The target is an archaeal antitoxin Xre/MbcA/ParS-like toxin-binding domain-containing protein.

Target sequence: MYIDDLLKQDKFKELDTFLSEEMHKYAGNDLVKQMLKIWESEASARNWFYSKIIALGNKRPYDFCKEGKIKEVSNLLGRIEHGVYS

Starting nanobody, numbered sequentially along the chain: QVQLQESGGGLVQAGGSLRLSCAVSGSDFSRMVMGWYRQAPGKQREFVASIGSLGKTRYRDSVKGRFTISRDNAKNTVYLQMNSLKPEDTAVYYCNALYVRLEEGITAQDYWGQGTQVTVSS

A model of the two together, with the target as the first chain:
């Protein structure tokens, strides 16, 4: 498996670098700030951004952002944030 | 087909400098995480430096402050500037390209050059 090979070669940090840079590229600065407000770390934001989310039709926030649907992801994060405090 | 070709190795006195280059052909260089690894005789290949597609860098602790990785996406080339070289830096230096695909999950493949010898004499 490719992931196991990366771990054996100590390349997992390089994968994290790619995933972080790709996230910043497609989400943009404002959405990343919003994600970090909720998840409180780059690693946790990345995990969410690349996970399939039922509220997004079992697609990744990455998939929405790549299709230009950044506002839909931002709206979801807003509901998550307000639900915690309301 | 992705091909990597290193150049710039050689013999240098301790305290000296070298610049390694790695030219990449046959793929989308701008989307790769580029890296340098080295292998001394009788040792395992070890990480030296990496640079992400947007320029985020990482260094092995023992070379931080002495080595600088950079990339030129217009020339499909990654560089390793090596300053204040020590005999312990003697190794074959390998260029590496990490290509990640995100279509249905996350998969990664790496490509390696043939290496260039760096020898630092005392």
């Amino acid at each position: 498996m490719y992931i196991d090979d990366l771990l054996k070669q100590d390349k997992f940090k390089e994968l994290d670098t790619f995933l972080s840079e790709e996230m910043h590229k497609y989400a943009g600065n404002d959405l990343v700030k919003q994600m970090l407000k909720i998840w409180e770390s780059e690693a946790s934001a990345r995990n969410w951004f690349y996970s399939k989310i039922i509220a997004l039709g079992n697609k990744r926030p990455y998939d929405f952002c790549k299709e230009g649907k950044i506002k839909e992801v931002s709206n979801l994060l807003g509901r998550i944030e307000h639900g915690v405090y309301s | 087909q992705v091909q990597l070709q290193e150049s710039g190795g050689g013999l240098v006195q301790a305290g000296g400098s070298l610049r390694l280059s790695c030219a990449v052909s046959g793929s989308d260089f701008s989307r790769m995480v580029m890296g340098w690894y080295r292998q001394a005789p009788g040792k395992q290949r070890e990480f030296v430096a990496s640079i992400g597609s947007l320029g985020k860098t990482r260094y092995r602790d023992s070379v931080k402050g002495r080595f600088t990785i950079s990339r030129d996406n217009a020339k499909n080339t990654v560089y390793l500037q090596m300053n204040s070289l020590k005999p312990e830096d003697t190794a074959v230096y390998y260029c590496n390209a990490l290509y990640v695909r995100l279509e249905e999950g996350i998969t990664a493949q790496d490509y390696w050059g043939q290496g260039t010898q760096v020898t630092v004499s005392s």

None of these binders has been made or tested, and all structures and binding effects are predictions.

With G52D and G105L in place, the target is predicted to be engaged far worse than by the parent, here the starting nanobody. In the parent, G52 of CDR2 grazes the target's T17 and E21, while G105 of CDR3 makes a backbone hydrogen bond to the target's R60. The candidate has no reliable binding pose. Aspartate may repel E21, or leucine may disturb a loop shape that needs glycine.

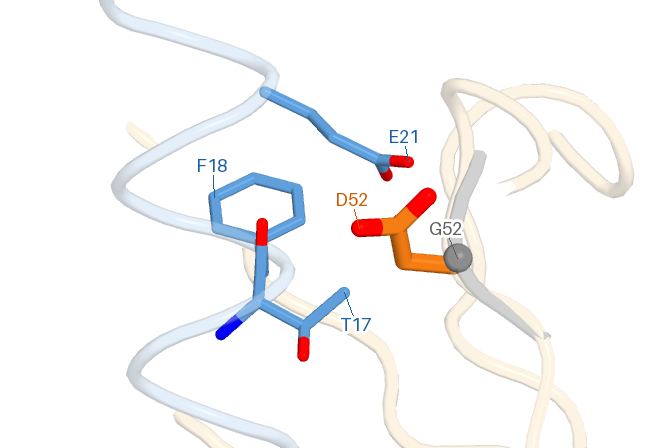
G52D overlaid on the parent's pose near T17, F18 and E21, with the old side chain gray, the new one orange and target residues blue. The close-ups each come from a single predicted structure, whose polar contacts are dashed; only those that persist from model to model count as bonds in the text.

Introducing S53R and L54I into CDR2 strongly disfavors predicted binding. In the parent, both residues hydrogen-bond to the target's E21 through their backbones, S53 adds a side-chain bond, and L54 rests against the same glutamate. The candidate cannot be placed with confidence. Arginine complements E21 in charge, but its length, or isoleucine's branching near the backbone, may upset this close arrangement.

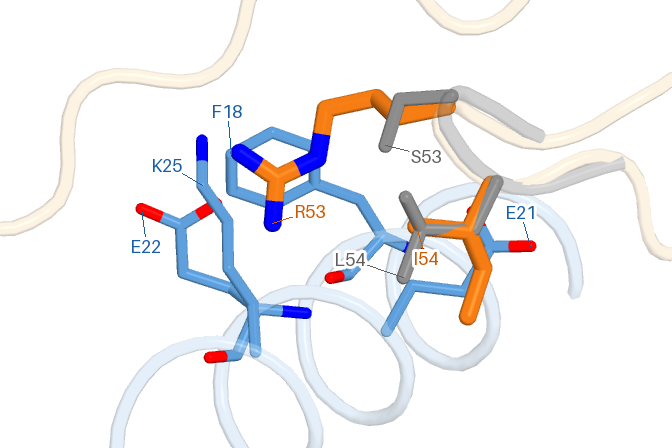
S53R and L54I overlaid on the parent's pose, with target residues F18, E21, E22 and K25.

The modelled interface after S50R and V100G is plausibly much less stable. The parent's S50, in CDR2, hydrogen-bonds to the target's E14, and V100, in CDR3, lies against the target's L15 and F18. No dependable pose emerges. Arginine may be too large for the serine's space, while glycine removes a hydrophobic side chain and loosens the loop.

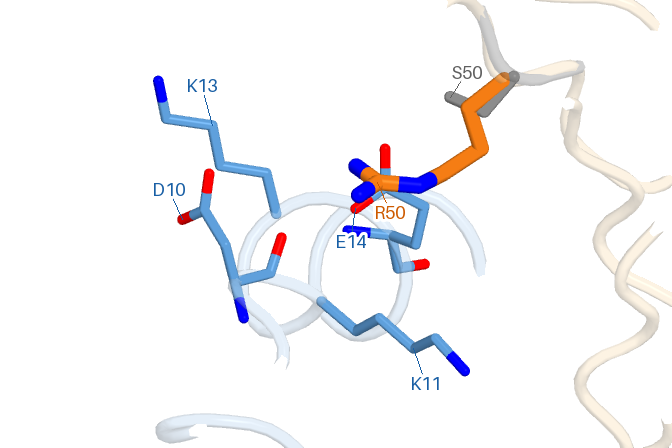
S50R overlaid on the parent's pose, with target residues D10, K11, K13 and E14.

As far as predicted binding goes, the CDR2 pair L54R and R58W is highly detrimental. In the parent, L54 covers the target's E21, and R58 forms a salt bridge with E14 while lying along the like-charged K13. The candidate's placement is uncertain. Tryptophan would remove the repulsion from K13 but also the salt bridge, which may be a poor trade, though L54R could equally be responsible.

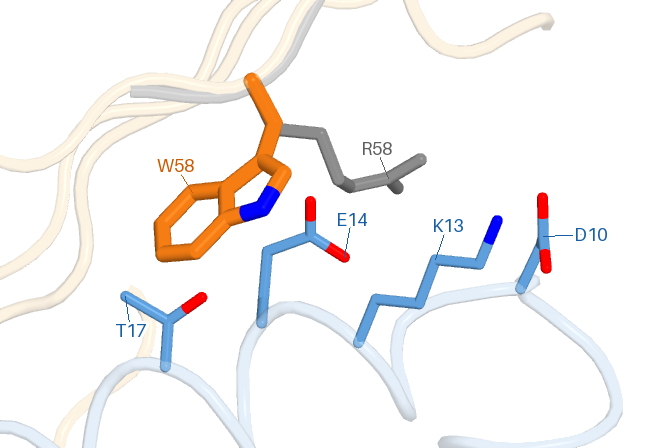
R58W overlaid on the parent's pose, with target residues D10, K13, E14 and T17.

Consider M32L in CDR1 and Q109S in CDR3. Relative to the parent, the predicted affinity for the target is raised. Neither position touches the target consistently, before or after, so the contacts do not explain the gain. An indirect effect on loop shape is possible. This candidate becomes the parent.

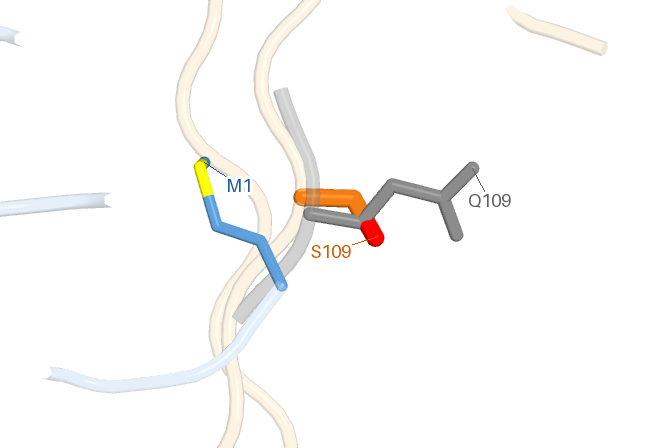
Q109S, shown with the target's M1.

With L102D and E103W in CDR3, the target is expected to be engaged worse than by the parent. L102 nestles against the target's F18 and Y62 and makes a backbone hydrogen bond to R60, which E103 only brushes. The candidate yields no trustworthy pose. Placing a carboxylate among aromatic rings is probably costly, and tryptophan adds bulk while removing a negative charge near R60.

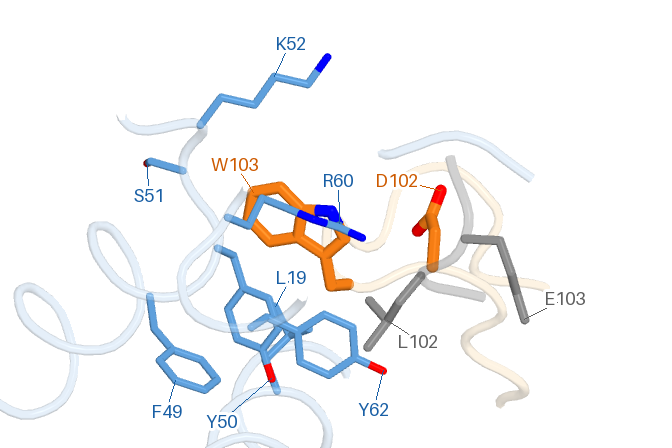
L102D and E103W overlaid on the parent's pose, with target residues including L19, Y50, R60 and Y62.

The pair G55K and R58H within CDR2 disfavors computed binding. K55 keeps the glycine's backbone hydrogen bond to the target's E21. H58 touches and hydrogen-bonds to T17, but gives up the arginine's contact with K13 and its salt bridge to E14. The binder's Y37 gains a hydrogen bond to E14, while S50 loses its own and R31 loses a salt bridge to E22. The new bonds apparently do not repay the lost ones.

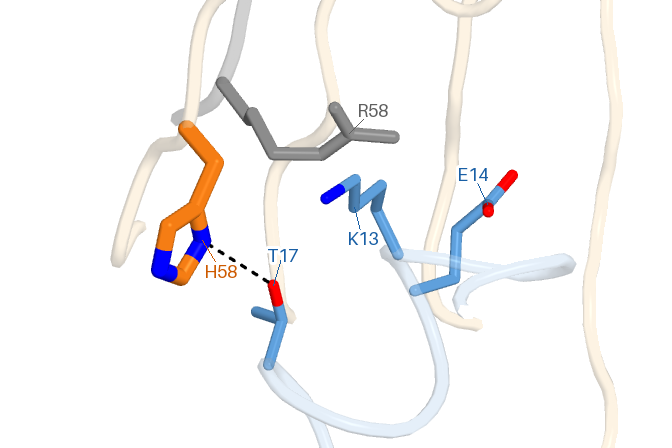
R58H, shown with target residues K13, E14 and T17.

After S50T in CDR2 and N96L in CDR3, the modelled interface is plausibly as stable as before. T50 presses on the target's K13 and E14 without the serine's hydrogen bond. L96 meets F12 and E14, where asparagine only skimmed K11, and the binder's Y37 gains hydrogen bonds to E14 and the K11 backbone. However, the salt bridges from the binder's R31, R58 and D110 disappear. Gains and losses seem to cancel, and the parent is retained.

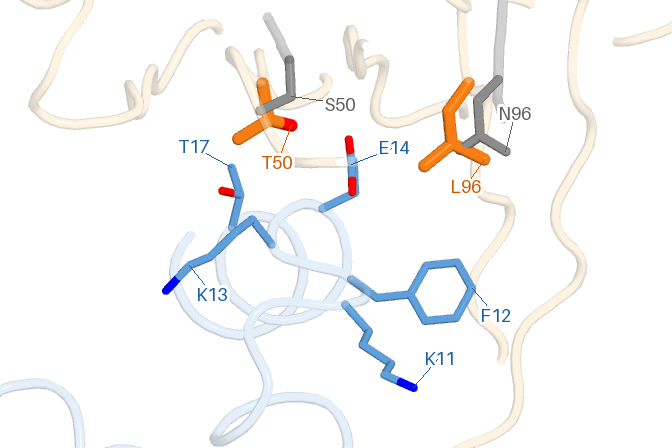
S50T and N96L, shown with target residues K11, F12, K13, E14 and T17.

For predicted binding, L54K together with V100H is severely detrimental. The parent's L54 lies on the target's E21, and V100 on L15 and F18. No convincing pose is found for the candidate. Histidine is larger and more polar than valine and may fit that hydrophobic patch badly. Lysine's favorable charge near E21 does not rescue the pair.

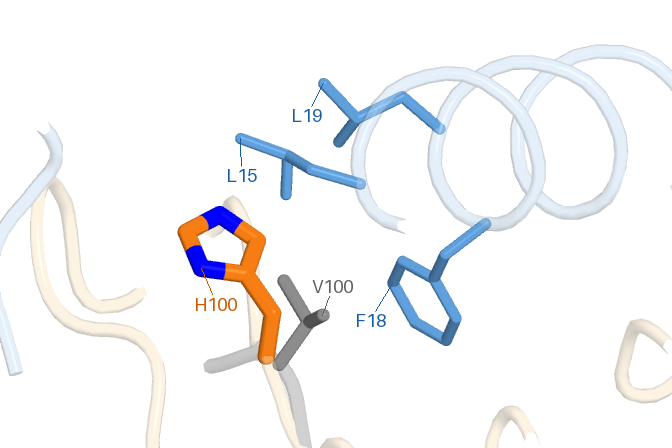
V100H overlaid on the parent's pose, with target residues L15, F18 and L19.

Now take G52S alone. Relative to the parent, the computed affinity is greatly raised. Glycine hardly reaches the target's T17 and E21, whereas serine hydrogen-bonds to E21. The binder's S53 and L54 lose their hydrogen bonds to that glutamate, so simply adding up bonds would not explain the gain. A small, uncharged donor at position 52 may anchor E21 in a better geometry, something the aspartate tried earlier could not offer. This candidate is the new parent.

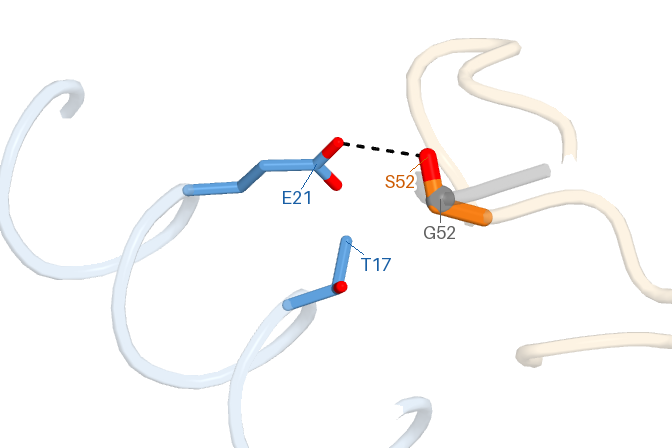
G52S, shown with target residues T17 and E21.

With L54I and L98E in place, the target is predicted to be held far more weakly than by the parent. L54 rests on the target's E21, and L98, in CDR3, lightly touches K11, E14 and L15. The candidate has no well-defined pose. Glutamate could pair with K11, but it would also face the acidic E14 and nonpolar L15. L54I has again appeared only with another mutation, so its share is unknown.

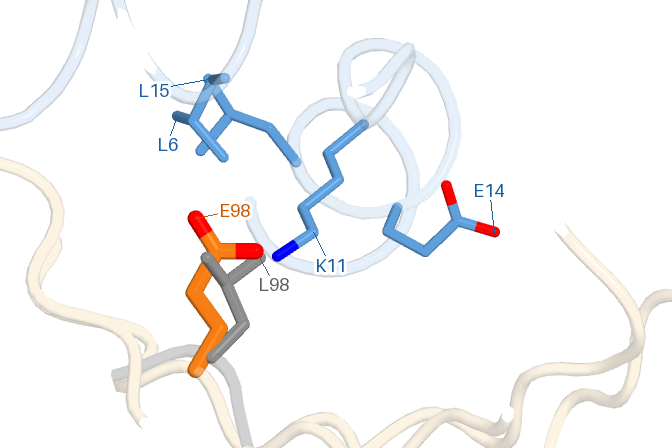
L98E overlaid on the parent's pose, with target residues L6, K11, E14 and L15.

Combining the reversion S52G with V100I disfavors predicted binding. Position 52 loses its hydrogen bond to the target's E21, while I100 covers L15 and F18 just as valine does. The binder's L102 shifts onto F18 and away from E22 and Y50. Given the effect of G52S alone, losing the serine is the likelier cause.

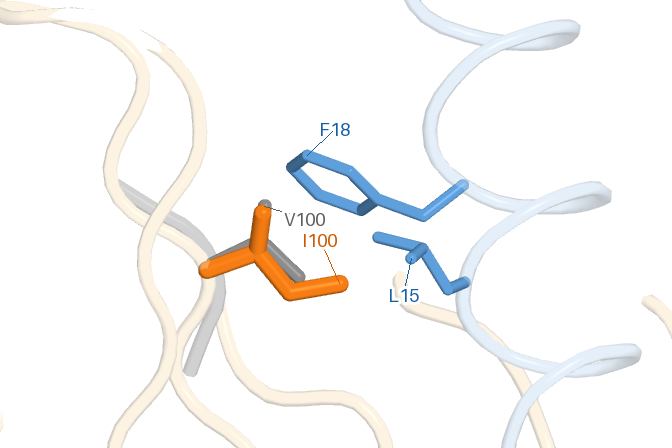
V100I, shown with target residues L15 and F18.

The computed interface after L98Y and S109W, both in CDR3, is plausibly far less stable. Y98 sits more firmly on the target's E14 and L15 than leucine does, and position 109 still makes no lasting contact. Yet the binder's pose moves, and L102 loses touch with the target's Y50. The tyrosine hydroxyl or the bulky tryptophan may displace the loop, outweighing the closer local fit.

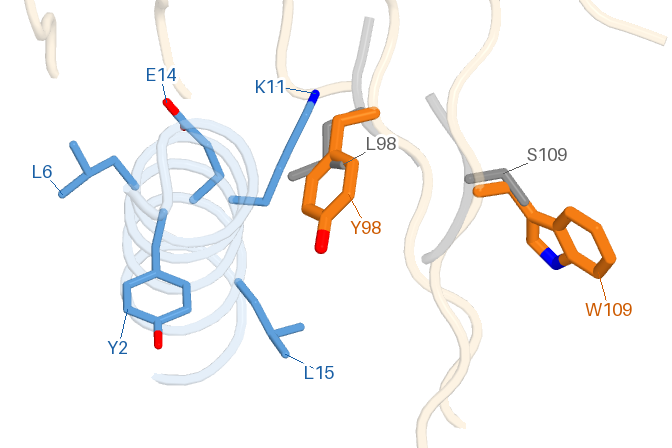
L98Y and S109W, shown with target residues Y2, L6, K11, E14 and L15.

As far as modelled binding goes, the CDR3 pair L98A and D110S is very detrimental. The parent's L98 just reaches the target's K11, E14 and L15, and D110 forms a salt bridge with K11. The candidate cannot be positioned reliably. Shortening one side chain and neutralizing the other probably leaves the region around K11 with too little support.

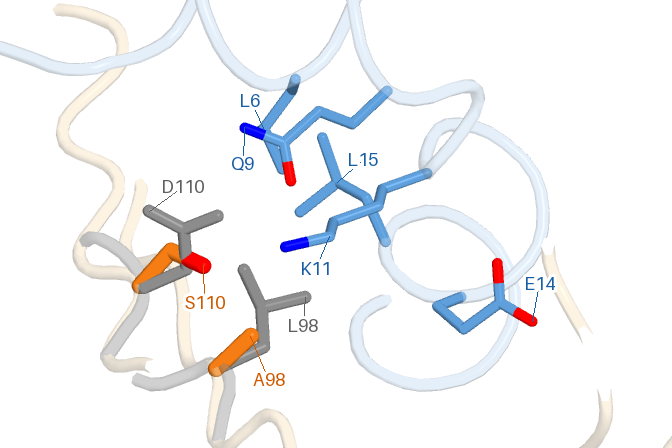
L98A and D110S overlaid on the parent's pose, with target residues L6, Q9, K11, E14 and L15.

Consider G105F and D110Y, again in CDR3. The expected affinity is sharply lowered relative to the parent, where the G105 backbone bonds to the target's R60 and D110 pairs with K11. No credible pose results. Phenylalanine, like the earlier leucine, may be incompatible with the loop's shape at position 105, and tyrosine cannot replace the aspartate's charge.

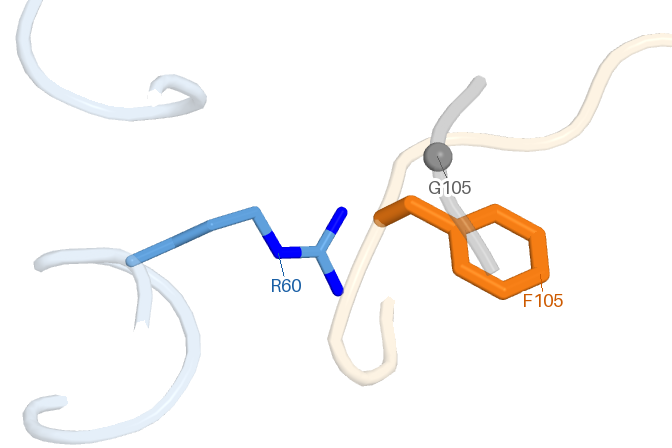
G105F overlaid on the parent's pose, with the target's R60.

With S53I in CDR2 and L98F in CDR3, the target is predicted to be engaged better than by the parent. Both old side chains make only glancing contacts. I53 now lies against the target's F18, and F98 against K11, E14 and L15. The binder's R31 also settles on F18, albeit near the like-charged K25, and L54 regains its backbone bond to E21, while W112 leaves K11. Fuller nonpolar packing probably explains the gain, though neither mutation is isolated. Unlike the earlier tyrosine, F98 has no hydroxyl to accommodate and is not accompanied by W109. Both mutations are kept.

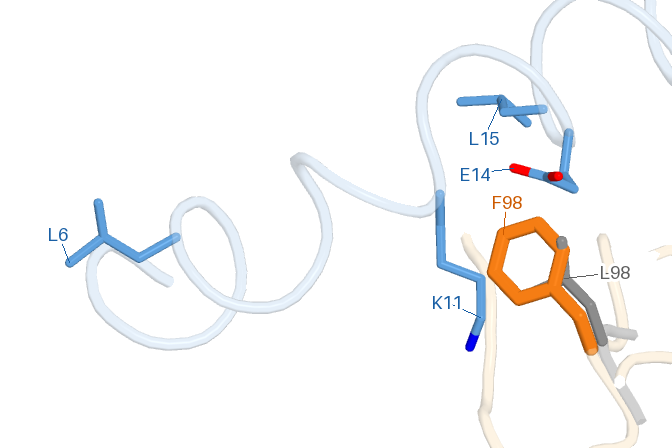
L98F, shown with target residues L6, K11, E14 and L15.

That candidate is the best overall. It carries M32L, G52S, S53I, L98F and Q109S, has a confidently modelled interface, and is predicted to bind far better than the starting nanobody.

Final sequence: QVQLQESGGGLVQAGGSLRLSCAVSGSDFSRLVMGWYRQAPGKQREFVASISILGKTRYRDSVKGRFTISRDNAKNTVYLQMNSLKPEDTAVYYCNAFYVRLEEGITASDYWGQGTQVTVSS

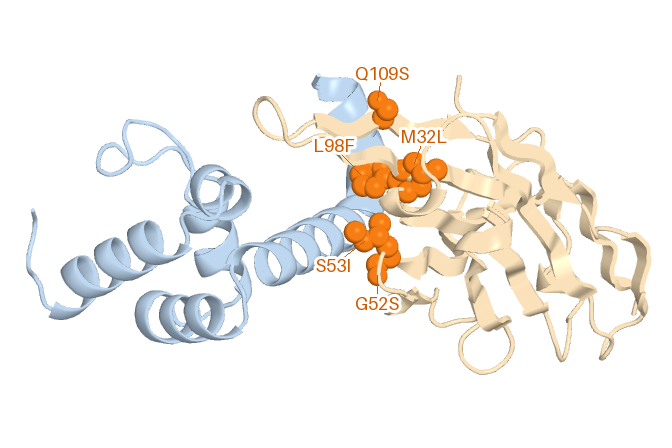
The final complex, with the target pale blue, the binder pale orange and side chains that differ from the start as orange spheres.

The predictions favor a binder that covers the target's helical hydrophobic surface and pairs with the charges around it. Nonpolar side chains at binder positions 33, 53, 98, 100, 102 and 106 together cover the target's L15, F18, L19, Y50 and Y62. The acidic residues suit small hydrogen-bond donors, with S50 meeting E14 and S52 meeting E21, and G52S is the only gain traced to a single mutation. Salt bridges link the binder's R31, R58 and D110 to the target's E22, E14 and K11, respectively. Backbone hydrogen bonds from L54 to E21, and from L102 and G105 to R60, complete the grip.

The cautions are less certain because they come from paired mutations. The predictions argue against acidic residues at binder positions 52, 98 and 102, arginine at 50 or 53, glycine or histidine at 100, and bulk at 105. They also favor keeping L54, R58 and D110, and enlarging the lightly touching side chains at 53 and 98 with nonpolar groups in preference to adding charge.